# Antibody Fv designs against a Herbaspirillum phosphopantetheine-binding protein

The target was a phosphopantetheine-binding protein from Herbaspirillum.

Target sequence: MEWINIINEVVPYTMGGARNGVKLTGEEESFYDVGLDSLDVAALSVYLCEVLAVPPSVERNGDLGNIADMIAFLDQHAVRRNLTVPQIRALLD

Starting Fv, numbered sequentially along each chain: VH: QVQLVQSGAEVKKPGSSVKVSCKASGGTFSNFLIIWVRQAPGQGLEWMGRIIPLFLTTNYAQKFQGRVTITADKSTTTAYMELSSLRSEDTAVYYCARYDLRSKEGILQDWGQGTLVTVSS VL: DIQMTQSPSTLSASVGDRVTITCRASQSVRSSLAWYQQKPGKAPKLLIYKASNLKSGVPSRFSGSGSGTEFTLTISSLQPDDFATYYCQQYHSTPGTFGQGTKLEIK

Predicted starting complex, target first:
């Protein structure tokens, strides 16, 4: 649930997230089902990693199009926690 | 203004491997998504795989899983595609292309010039 | 994987003709569909992204339409420079698969 709120603050910075007004409720399975494409998911992963200061040494194979997989990845690797909305926006603007 | 310059043409024997480089100049490499696409003579475009160089996140087409390895070196702003266990049907022009993941003005896409790989006995 | 099927495989037309190339996806790709032009010996050139957005610098005689599973590329008045092979590509999901191509021959 807390990760969903962070994702919802970051997703509007993607083209598809902004264009489609994407907002997750927490019941969705796939980013692709809510109007994001593969470029949007790639951008979202980069933005989330930058906001949460995920170390650049962290490697992944595949994409993070499954929302539970994205949340598990962030939960395991996020360094910067307890962000406010203004702090998130300042990091992305 | 981003340029992708690929390594030169190669002639390979069946069963060997080839590693093609794709050097980016301009832009911010950490914001790129780099794809690899090949085109056999007289044939269409075939998506092979992609990498997000910032986190070395890869995805491969099922056809190439187990034979392709895509890597990147952030310090030299270079991506690499290695294809192993080469066969004659791997003869193709290999392209790299990039997207800028932070672009707010639509899709920014640039292509390398292509690298001909010929596999012959 | 999402399969992309183009029709026709080859199209012959005269200068000034209106031509339409069709691309069908095996499942919905929403609007995440690109069109490319490729001339012999050259890398592909992006024409249309998000099904209908014309890339800057591409002549306005090119247009794209469609969503879901059915897409069209239209050239409203064919010019000699338009002789090329055209590809669609979905980027809804990975792998970002291409159609097999349509060779446009100017008669």
């Amino acid at each position: 649930m807390e990760w969903i709120n962070i994702i919802n603050e970051v997703v509007p910075y993607t083209m598809g997230g902004a264009r489609n007004g994407v907002k997750l409720t927490g019941e969705e399975e796939s980013f692709y089902d809510v109007g994001l494409d593969s470029l949007d998911v790639a951008a979202l992963s980069v933005y989330l990693c930058e906001v949460l200061a995920v170390p650049p040494s962290v490697e992944r194979n595949g994409d993070l199009g499954n929302i539970a997989d994205m949340i598990a990845f962030l939960d395991q690797h996020a360094v910067r926690r307890n962000l406010t909305v203004p702090q998130i926006r300042a990091l992305l603007d | 203004q981003v340029q992708l310059v690929q390594s030169g043409a190669e002639v390979k024997k069946p069963g060997s491997s080839v590693k093609v480089s794709c050097k980016a100049s301009g832009g911010t490499f950490s914001n790129f998504l780099i794809i690899w696409v090949r085109q056999a003579p007289g044939q269409g475009l075939e998506w092979m795989g992609r990498i997000i160089p910032l986190f070395l996140t890869t995805n491969y087409a099922q056809k190439f899983q187990g034979r392709v390895t895509i890597t990147a070196d952030k310090s030299t702003t270079t991506a690499y595609m290695e294809l192993s266990s080469l066969r004659s049907e791997d003869t193709a022009v290999y392209y790299c292309a990039r997207y800028d993941l932070r672009s707010k003005e639509g899709i920014l896409q640039d292509w390398g010039q292509g690298t001909l790989v010929t596999v012959s006995s | 994987d999402i399969q992309m099927t183009q029709s026709p495989s080859t199209l012959s037309a005269s200068v000034g003709d209106r031509v339409t190339i069709t691309c069908r996806a095996s499942q919905s790709v929403r609007s995440s569909l690109a069109w490319y032009q490729q001339k012999p010996g050259k890398a592909p050139k992006l024409l249309i992204y998000k099904a209908s957005n014309l890339k800057s610098g591409v002549p306005s005689r090119f247009s794209g339409s469609g969503s879901g599973t059915e897409f069209t590329l239209t050239i409203s008045s064919l010019q000699p420079d338009d002789f090329a092979t055209y590809y669609c590509q979905q980027y809804h999901s990975t792998p970002g698969t291409f159609g097999q191509g349509t060779k446009l021959e100017i008669k």

All structures and binding outcomes here were predicted by computation, and none was measured.

## 1. Heavy-chain I52Q

The first variant carried heavy-chain I52Q in CDR-H2 and was predicted to bind about as strongly as the starting design. The isoleucine had rested against target A42. Glutamine kept that contact, and its amide added hydrogen bonds to target S45 and the backbone of A42. The new bonds may only have repaid the cost of taking a polar group out of water. The starting sequence remained the working design.

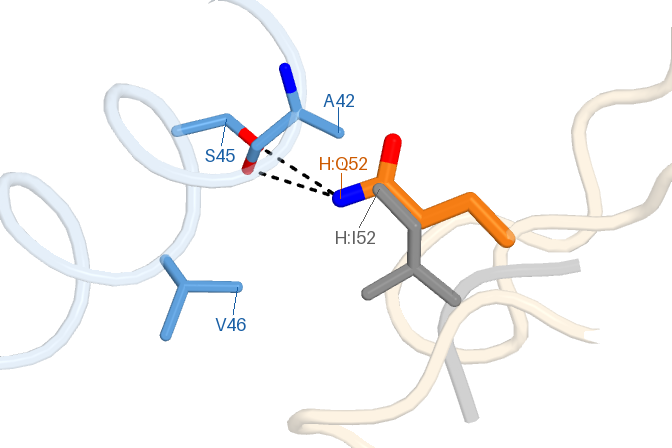
Heavy-chain I52Q with target A42, S45 and V46, showing the old side chain in gray, the new one in orange and target residues in blue. Each close-up shows one of several predicted models, with close polar atoms joined by dashes; only those that persist from model to model count as bonds in the text.

## 2. Heavy-chain F55N, Y99R and G106L, light-chain R30F

Per the model, combining heavy-chain F55N, Y99R and G106L with light-chain R30F probably lowered affinity for the target. In CDR-H2, the F55 ring had lain against target V46 and C49, whereas asparagine only grazed C49, P56, V58 and E59. In CDR-H3, R99 kept the tyrosine's contact with target L39, and L106 settled against target M15, which glycine had scarcely reached. In CDR-L1, F30 made firmer contact with target G35 than arginine had.

Removing an aromatic ring from a nonpolar patch was a plausible cause, as was placing a charge beside target L39, but the effects of the four swaps could not be separated. None was kept.

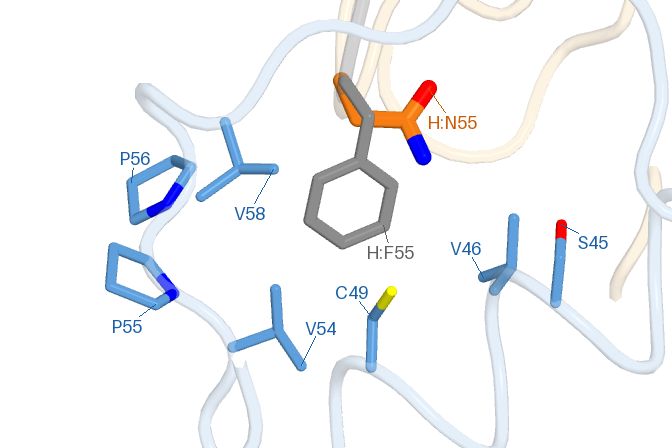
Heavy-chain F55N with nearby target residues, including V46, C49, P56 and V58.

## 3. Heavy-chain Y99L

Modeling suggested that, with heavy-chain Y99L, the binder retained its affinity for the target. Both tyrosine and leucine at this CDR-H3 position sat against target L39. An aliphatic side chain apparently served that hydrophobic contact as well as the ring and its hydroxyl did. The working design kept Y99.

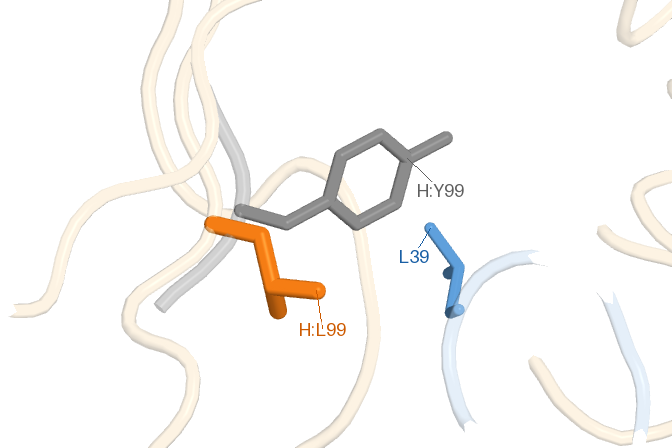
Heavy-chain Y99L beside target L39.

## 4. Heavy-chain L101W

After heavy-chain L101W in CDR-H3, the binder was expected to hold the target more loosely than the working design did. Leucine had fitted against target A42, A43 and V46, with a backbone hydrogen bond to Y47. Tryptophan lay against A43, V46 and Y47 but gave up A42 and the hydrogen bond.

Elsewhere, heavy-chain L54 lost target V46 and heavy-chain R102 lost target Y47, while heavy-chain I52 gained target V46 and light-chain S93 gained target Y32. The indole was probably too bulky to sit on this helix face without disturbing its neighbors. The swap was dropped.

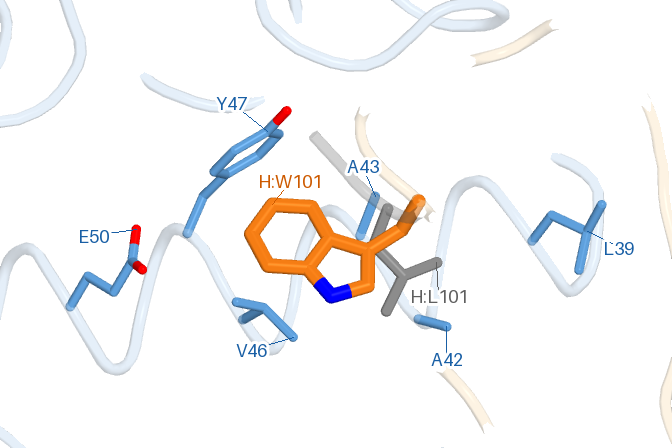
Heavy-chain L101W with target L39, A42, A43, V46, Y47 and E50.

## 5. Heavy-chain L101I

Heavy-chain L101I gave a binder predicted to bind about as strongly as the working design. Isoleucine preserved the contacts with target A42, A43 and V46, though the backbone hydrogen bond to Y47 disappeared. Heavy-chain R102 again lost target Y47, and light-chain S93 again gained target Y32.

Because these last three changes also occurred with tryptophan, they were unlikely to explain that variant's decline on their own. A compact hydrophobic fit over the two alanines and the valine seemed to matter more. L101 stayed.

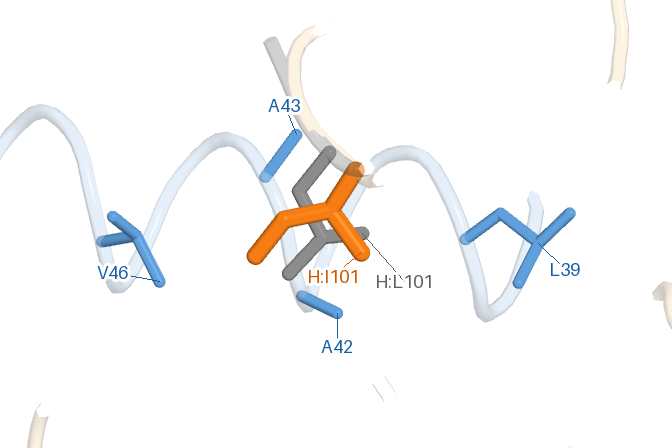
Heavy-chain L101I with target L39, A42, A43 and V46.

## 6. Heavy-chain Y99S

According to the model, heavy-chain Y99S probably reduced affinity. Tyrosine had leaned on target L39, but serine made no lasting contact with the target, and the binder adopted a different pose. Given that leucine had been tolerated, the position appeared at this stage to need enough bulk to reach L39 or to support the loop. The swap was not carried forward.

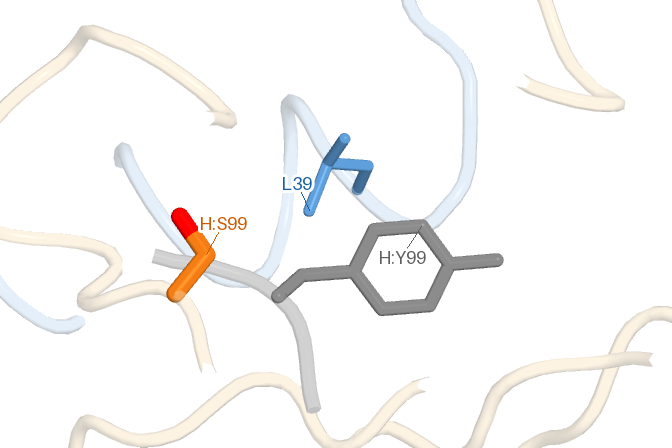
Heavy-chain Y99S beside target L39.

## 7. Heavy-chain I107V

Modeling indicated that affinity was essentially unchanged upon heavy-chain I107V in CDR-H3. Isoleucine had only brushed target M15 and L39, while valine, although shorter, made steady contact with L39. Exchanging one branched hydrophobic residue for another was presumably too small a change to matter here, and the working design kept I107.

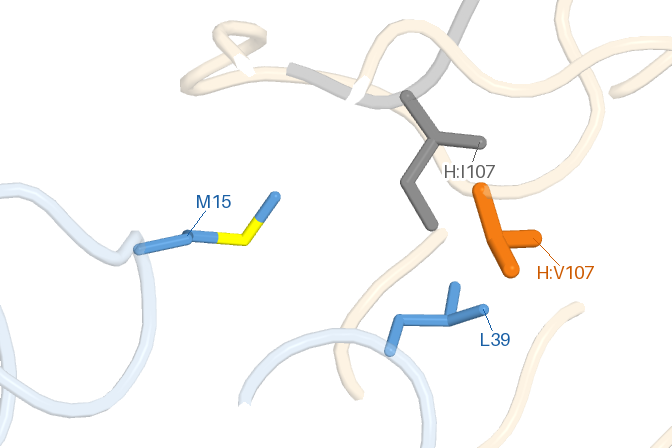
Heavy-chain I107V with target M15 and L39.

## 8. Heavy-chain R102K

After heavy-chain R102K in CDR-H3, the binder was predicted to grip the target more tightly than the working design did. Like arginine, lysine lay against target Y47 and formed a salt bridge with target E50. Both residues offer an aliphatic stem for the ring and a positive tip for the carboxylate.

The only other change was the loss of the backbone hydrogen bond between heavy-chain L101 and target Y47, so the contacts did not explain the gain. R102K entered the working design.

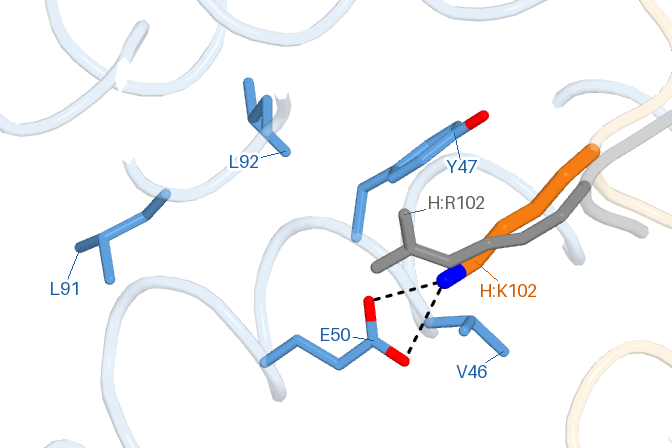
Heavy-chain R102K with target V46, Y47, E50, L91 and L92.

## 9. Heavy-chain L108D, light-chain H92Y, P95V and G96W

This variant combined heavy-chain L108D in CDR-H3 with light-chain H92Y, P95V and G96W in CDR-L3. It was computed to bind more strongly than the working design. Light-chain G96 had made no stable target contact, whereas W96 hydrogen-bonded to target S38 and covered L39. An indole suits such a pair, with an NH for the serine and a broad nonpolar face for the leucine. Light-chain Y92 kept the histidine's contact with target Y32 and its backbone hydrogen bond to S38, and also reached D37. Heavy-chain 108 and light-chain 95 had no steady target contact before or after.

Farther away, heavy-chain K74 gained a hydrogen bond to the backbone of target P56, heavy-chain K102 reached target V46, and light-chain Y49 reached target M15. Heavy-chain Y99 lost target L39, and light-chain Y91 lost its backbone-to-backbone bond with target S38. W96 showed the clearest local change, but no swap was tested alone, so the credit belonged to the set. All four were carried forward.

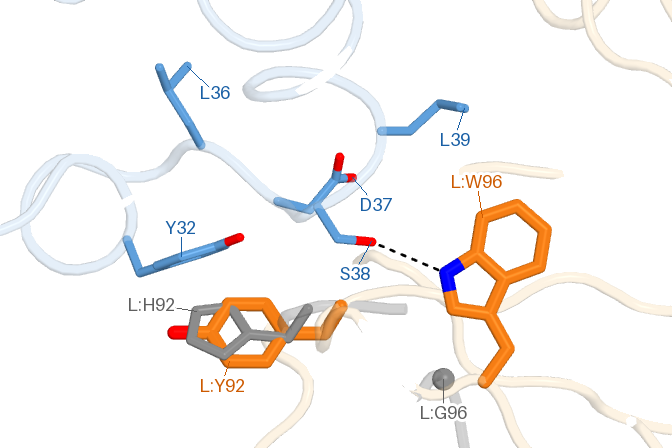
Light-chain H92Y and G96W with target Y32, L36, D37, S38 and L39.

## 10. Light-chain Y49F

Per the model, the framework swap light-chain Y49F probably did not alter affinity. Either ring rested on target M15, which suggested that the hydroxyl was dispensable. Heavy-chain K74 lost its hydrogen bond to the backbone of target P56, and light-chain K50 no longer lay against target R19, without evident cost. Y49 stayed.

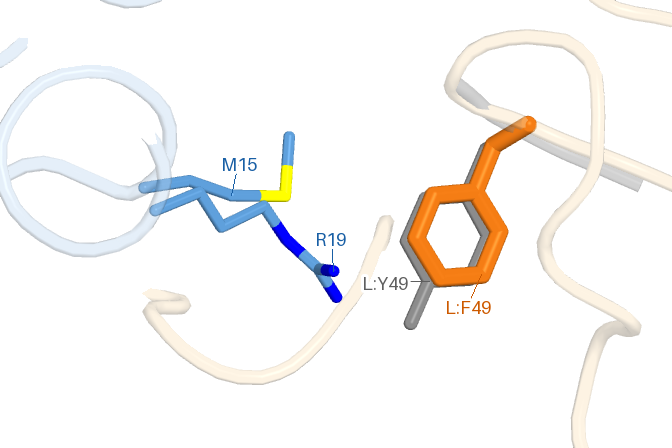
Light-chain Y49F with target M15 and R19.

## 11. Heavy-chain S30H

Modeling suggested that the binder kept its affinity upon heavy-chain S30H in CDR-H1. Serine and histidine each only skimmed target V46, so the larger side chain seemed to find nothing useful at this edge of the interface. The swap was not adopted.

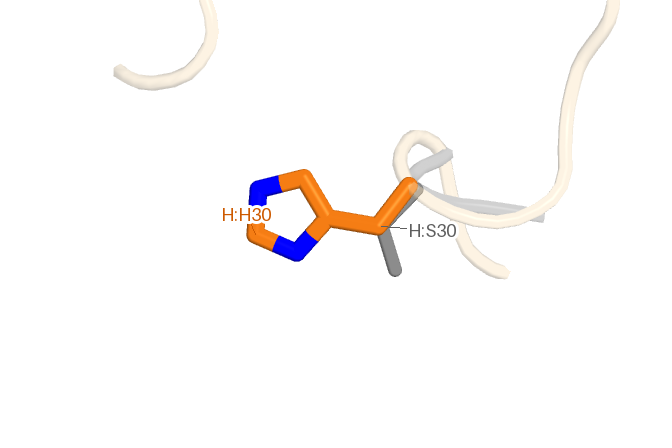
Heavy-chain S30H, with no target residue close enough to be drawn.

## 12. Light-chain Y92Q

After light-chain Y92Q, the binder was expected to hold the target about as tightly as the working design did. Glutamine gave up the ring's contact with target Y32 but kept the D37 contact and the backbone bond to S38. It added a hydrogen bond to the backbone of target L36, and light-chain Y91 regained its backbone-to-backbone bond with target S38. The polar gains may have offset the lost packing, or the position may have worked mostly through its main chain. Y92 stayed.

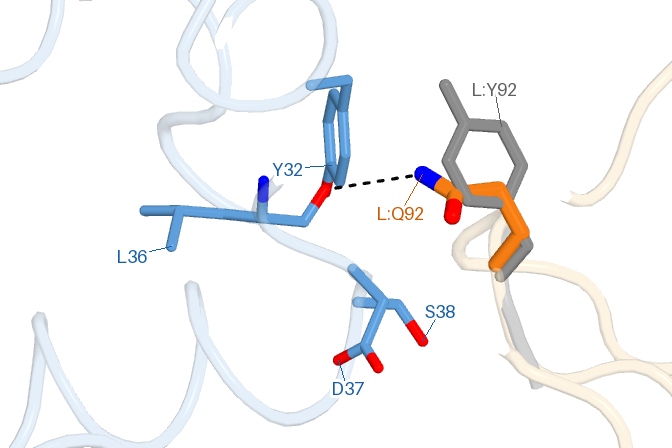
Light-chain Y92Q with target Y32, L36, D37 and S38.

## 13. Heavy-chain I52L

According to the model, heavy-chain I52L probably boosted affinity for the target. Isoleucine had sat against target A42, which leucine hardly reached. The added contacts came from its CDR-H2 neighbors: heavy-chain L54 gained target S45 and C49, and heavy-chain F55 gained target E59, although heavy-chain T57 stopped resting on target R60.

Moving the side-chain branch one carbon away from the backbone may have let the loop settle better against the target. I52L joined the working design.

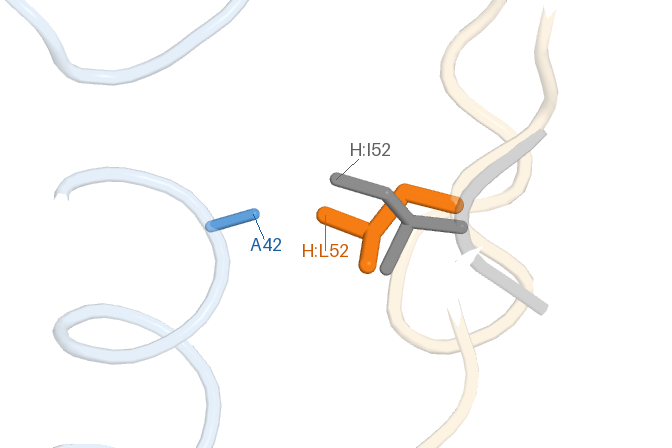
Heavy-chain I52L beside target A42.

## 14. Light-chain Y91N

The variant with light-chain Y91N in CDR-L3 was predicted to bind about as strongly as the working design. Tyrosine had lain across target D37 and L39. Asparagine replaced that packing with a hydrogen bond to D37 and kept the backbone hydrogen bond to S38, while light-chain K50 lost its packing against target R19. The new polar contact may have compensated for the missing ring. The swap was not kept.

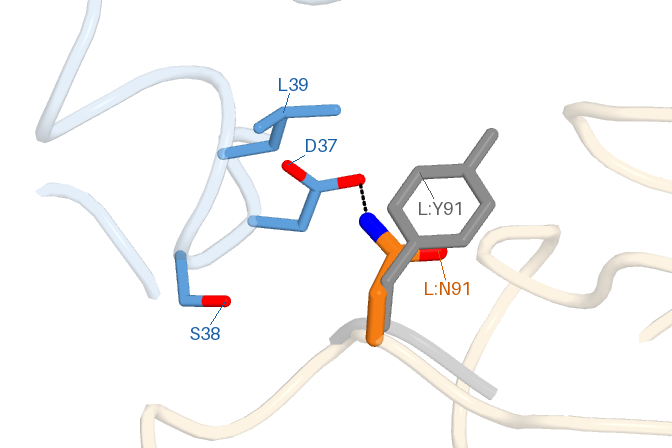
Light-chain Y91N with target D37, S38 and L39.

## 15. Light-chain Y91W

Modeling indicated that affinity stayed about the same with light-chain Y91W. Tryptophan preserved the tyrosine's contacts with target D37, S38 and L39, and added a hydrogen bond to D37 and a backbone-to-backbone bond with S38. With asparagine and tryptophan both matching tyrosine, the position appeared tolerant of size, perhaps because all three shared a backbone hydrogen bond to S38. Y91 stayed.

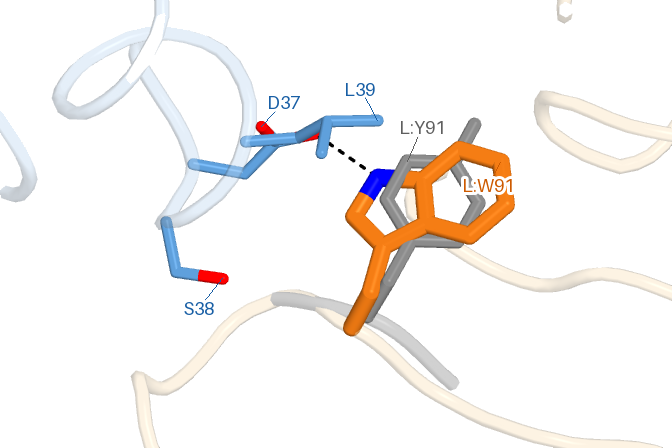
Light-chain Y91W with target D37, S38 and L39.

## 16. Heavy-chain S103F

After heavy-chain S103F in CDR-H3, the modeled binder held the target about as tightly as the working design did. Neither serine nor phenylalanine made a persistent target contact, so the added hydrophobic surface apparently went unused. The swap was left out.

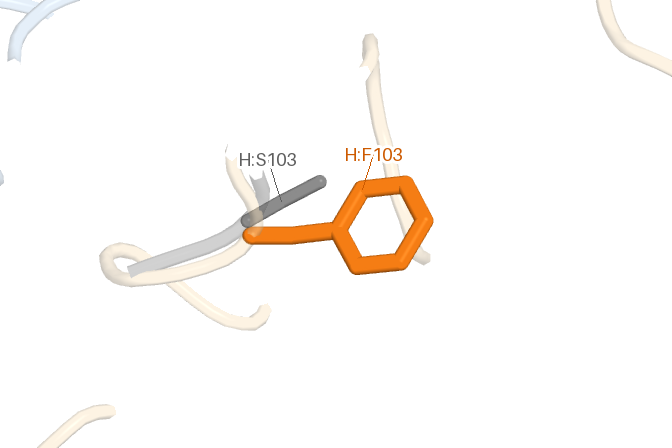
Heavy-chain S103F, with no target residue near enough to be shown.

## The final design and what the target favored

The best design came from variant 13 and was predicted to bind far better than the starting Fv. It carried heavy-chain I52L, R102K and L108D with light-chain H92Y, P95V and G96W, and its interface was modeled with confidence.

Final sequence: VH: QVQLVQSGAEVKKPGSSVKVSCKASGGTFSNFLIIWVRQAPGQGLEWMGRILPLFLTTNYAQKFQGRVTITADKSTTTAYMELSSLRSEDTAVYYCARYDLKSKEGIDQDWGQGTLVTVSS VL: DIQMTQSPSTLSASVGDRVTITCRASQSVRSSLAWYQQKPGKAPKLLIYKASNLKSGVPSRFSGSGSGTEFTLTISSLQPDDFATYYCQQYYSTVWTFGQGTKLEIK

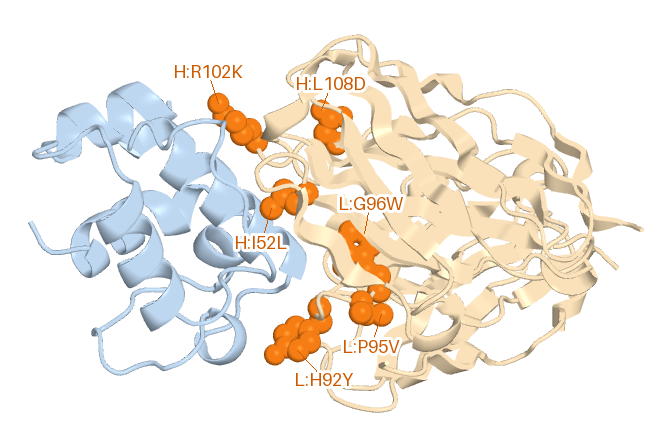
The whole final complex, with the target in pale blue, the binder in pale orange and side chains that differ from the start as orange spheres.

On the heavy chain, the predictions favored hydrophobic side chains along the target helix from L39 to C49. Heavy-chain L54 and F55 covered target S45 and C49, with the ring also reaching L64 and F73. Leucine was the best residue tried at heavy-chain 52, apparently through its effect on those neighbors. Heavy-chain 101 suited leucine or isoleucine over target A42, A43 and V46, and heavy-chain 102 did better with lysine than arginine opposite target Y47 and E50.

On the light chain, the favored design centered on target D37, S38 and L39. Light-chain S32 hydrogen-bonded to target D37, and light-chain K50 formed salt bridges with target D37 and D40, though neither position was varied. Light-chain 91 and 92 accepted aromatic or amide side chains while keeping backbone hydrogen bonds with target S38. Light-chain W96, introduced as part of a group, engaged both S38 and L39.

The predictions argued against tryptophan at heavy-chain 101, serine at heavy-chain 99, and the combination that included asparagine in place of heavy-chain F55. Larger residues at heavy-chain 30 and 103 brought no predicted benefit, and extra hydrogen bonds were not enough to make a variant better.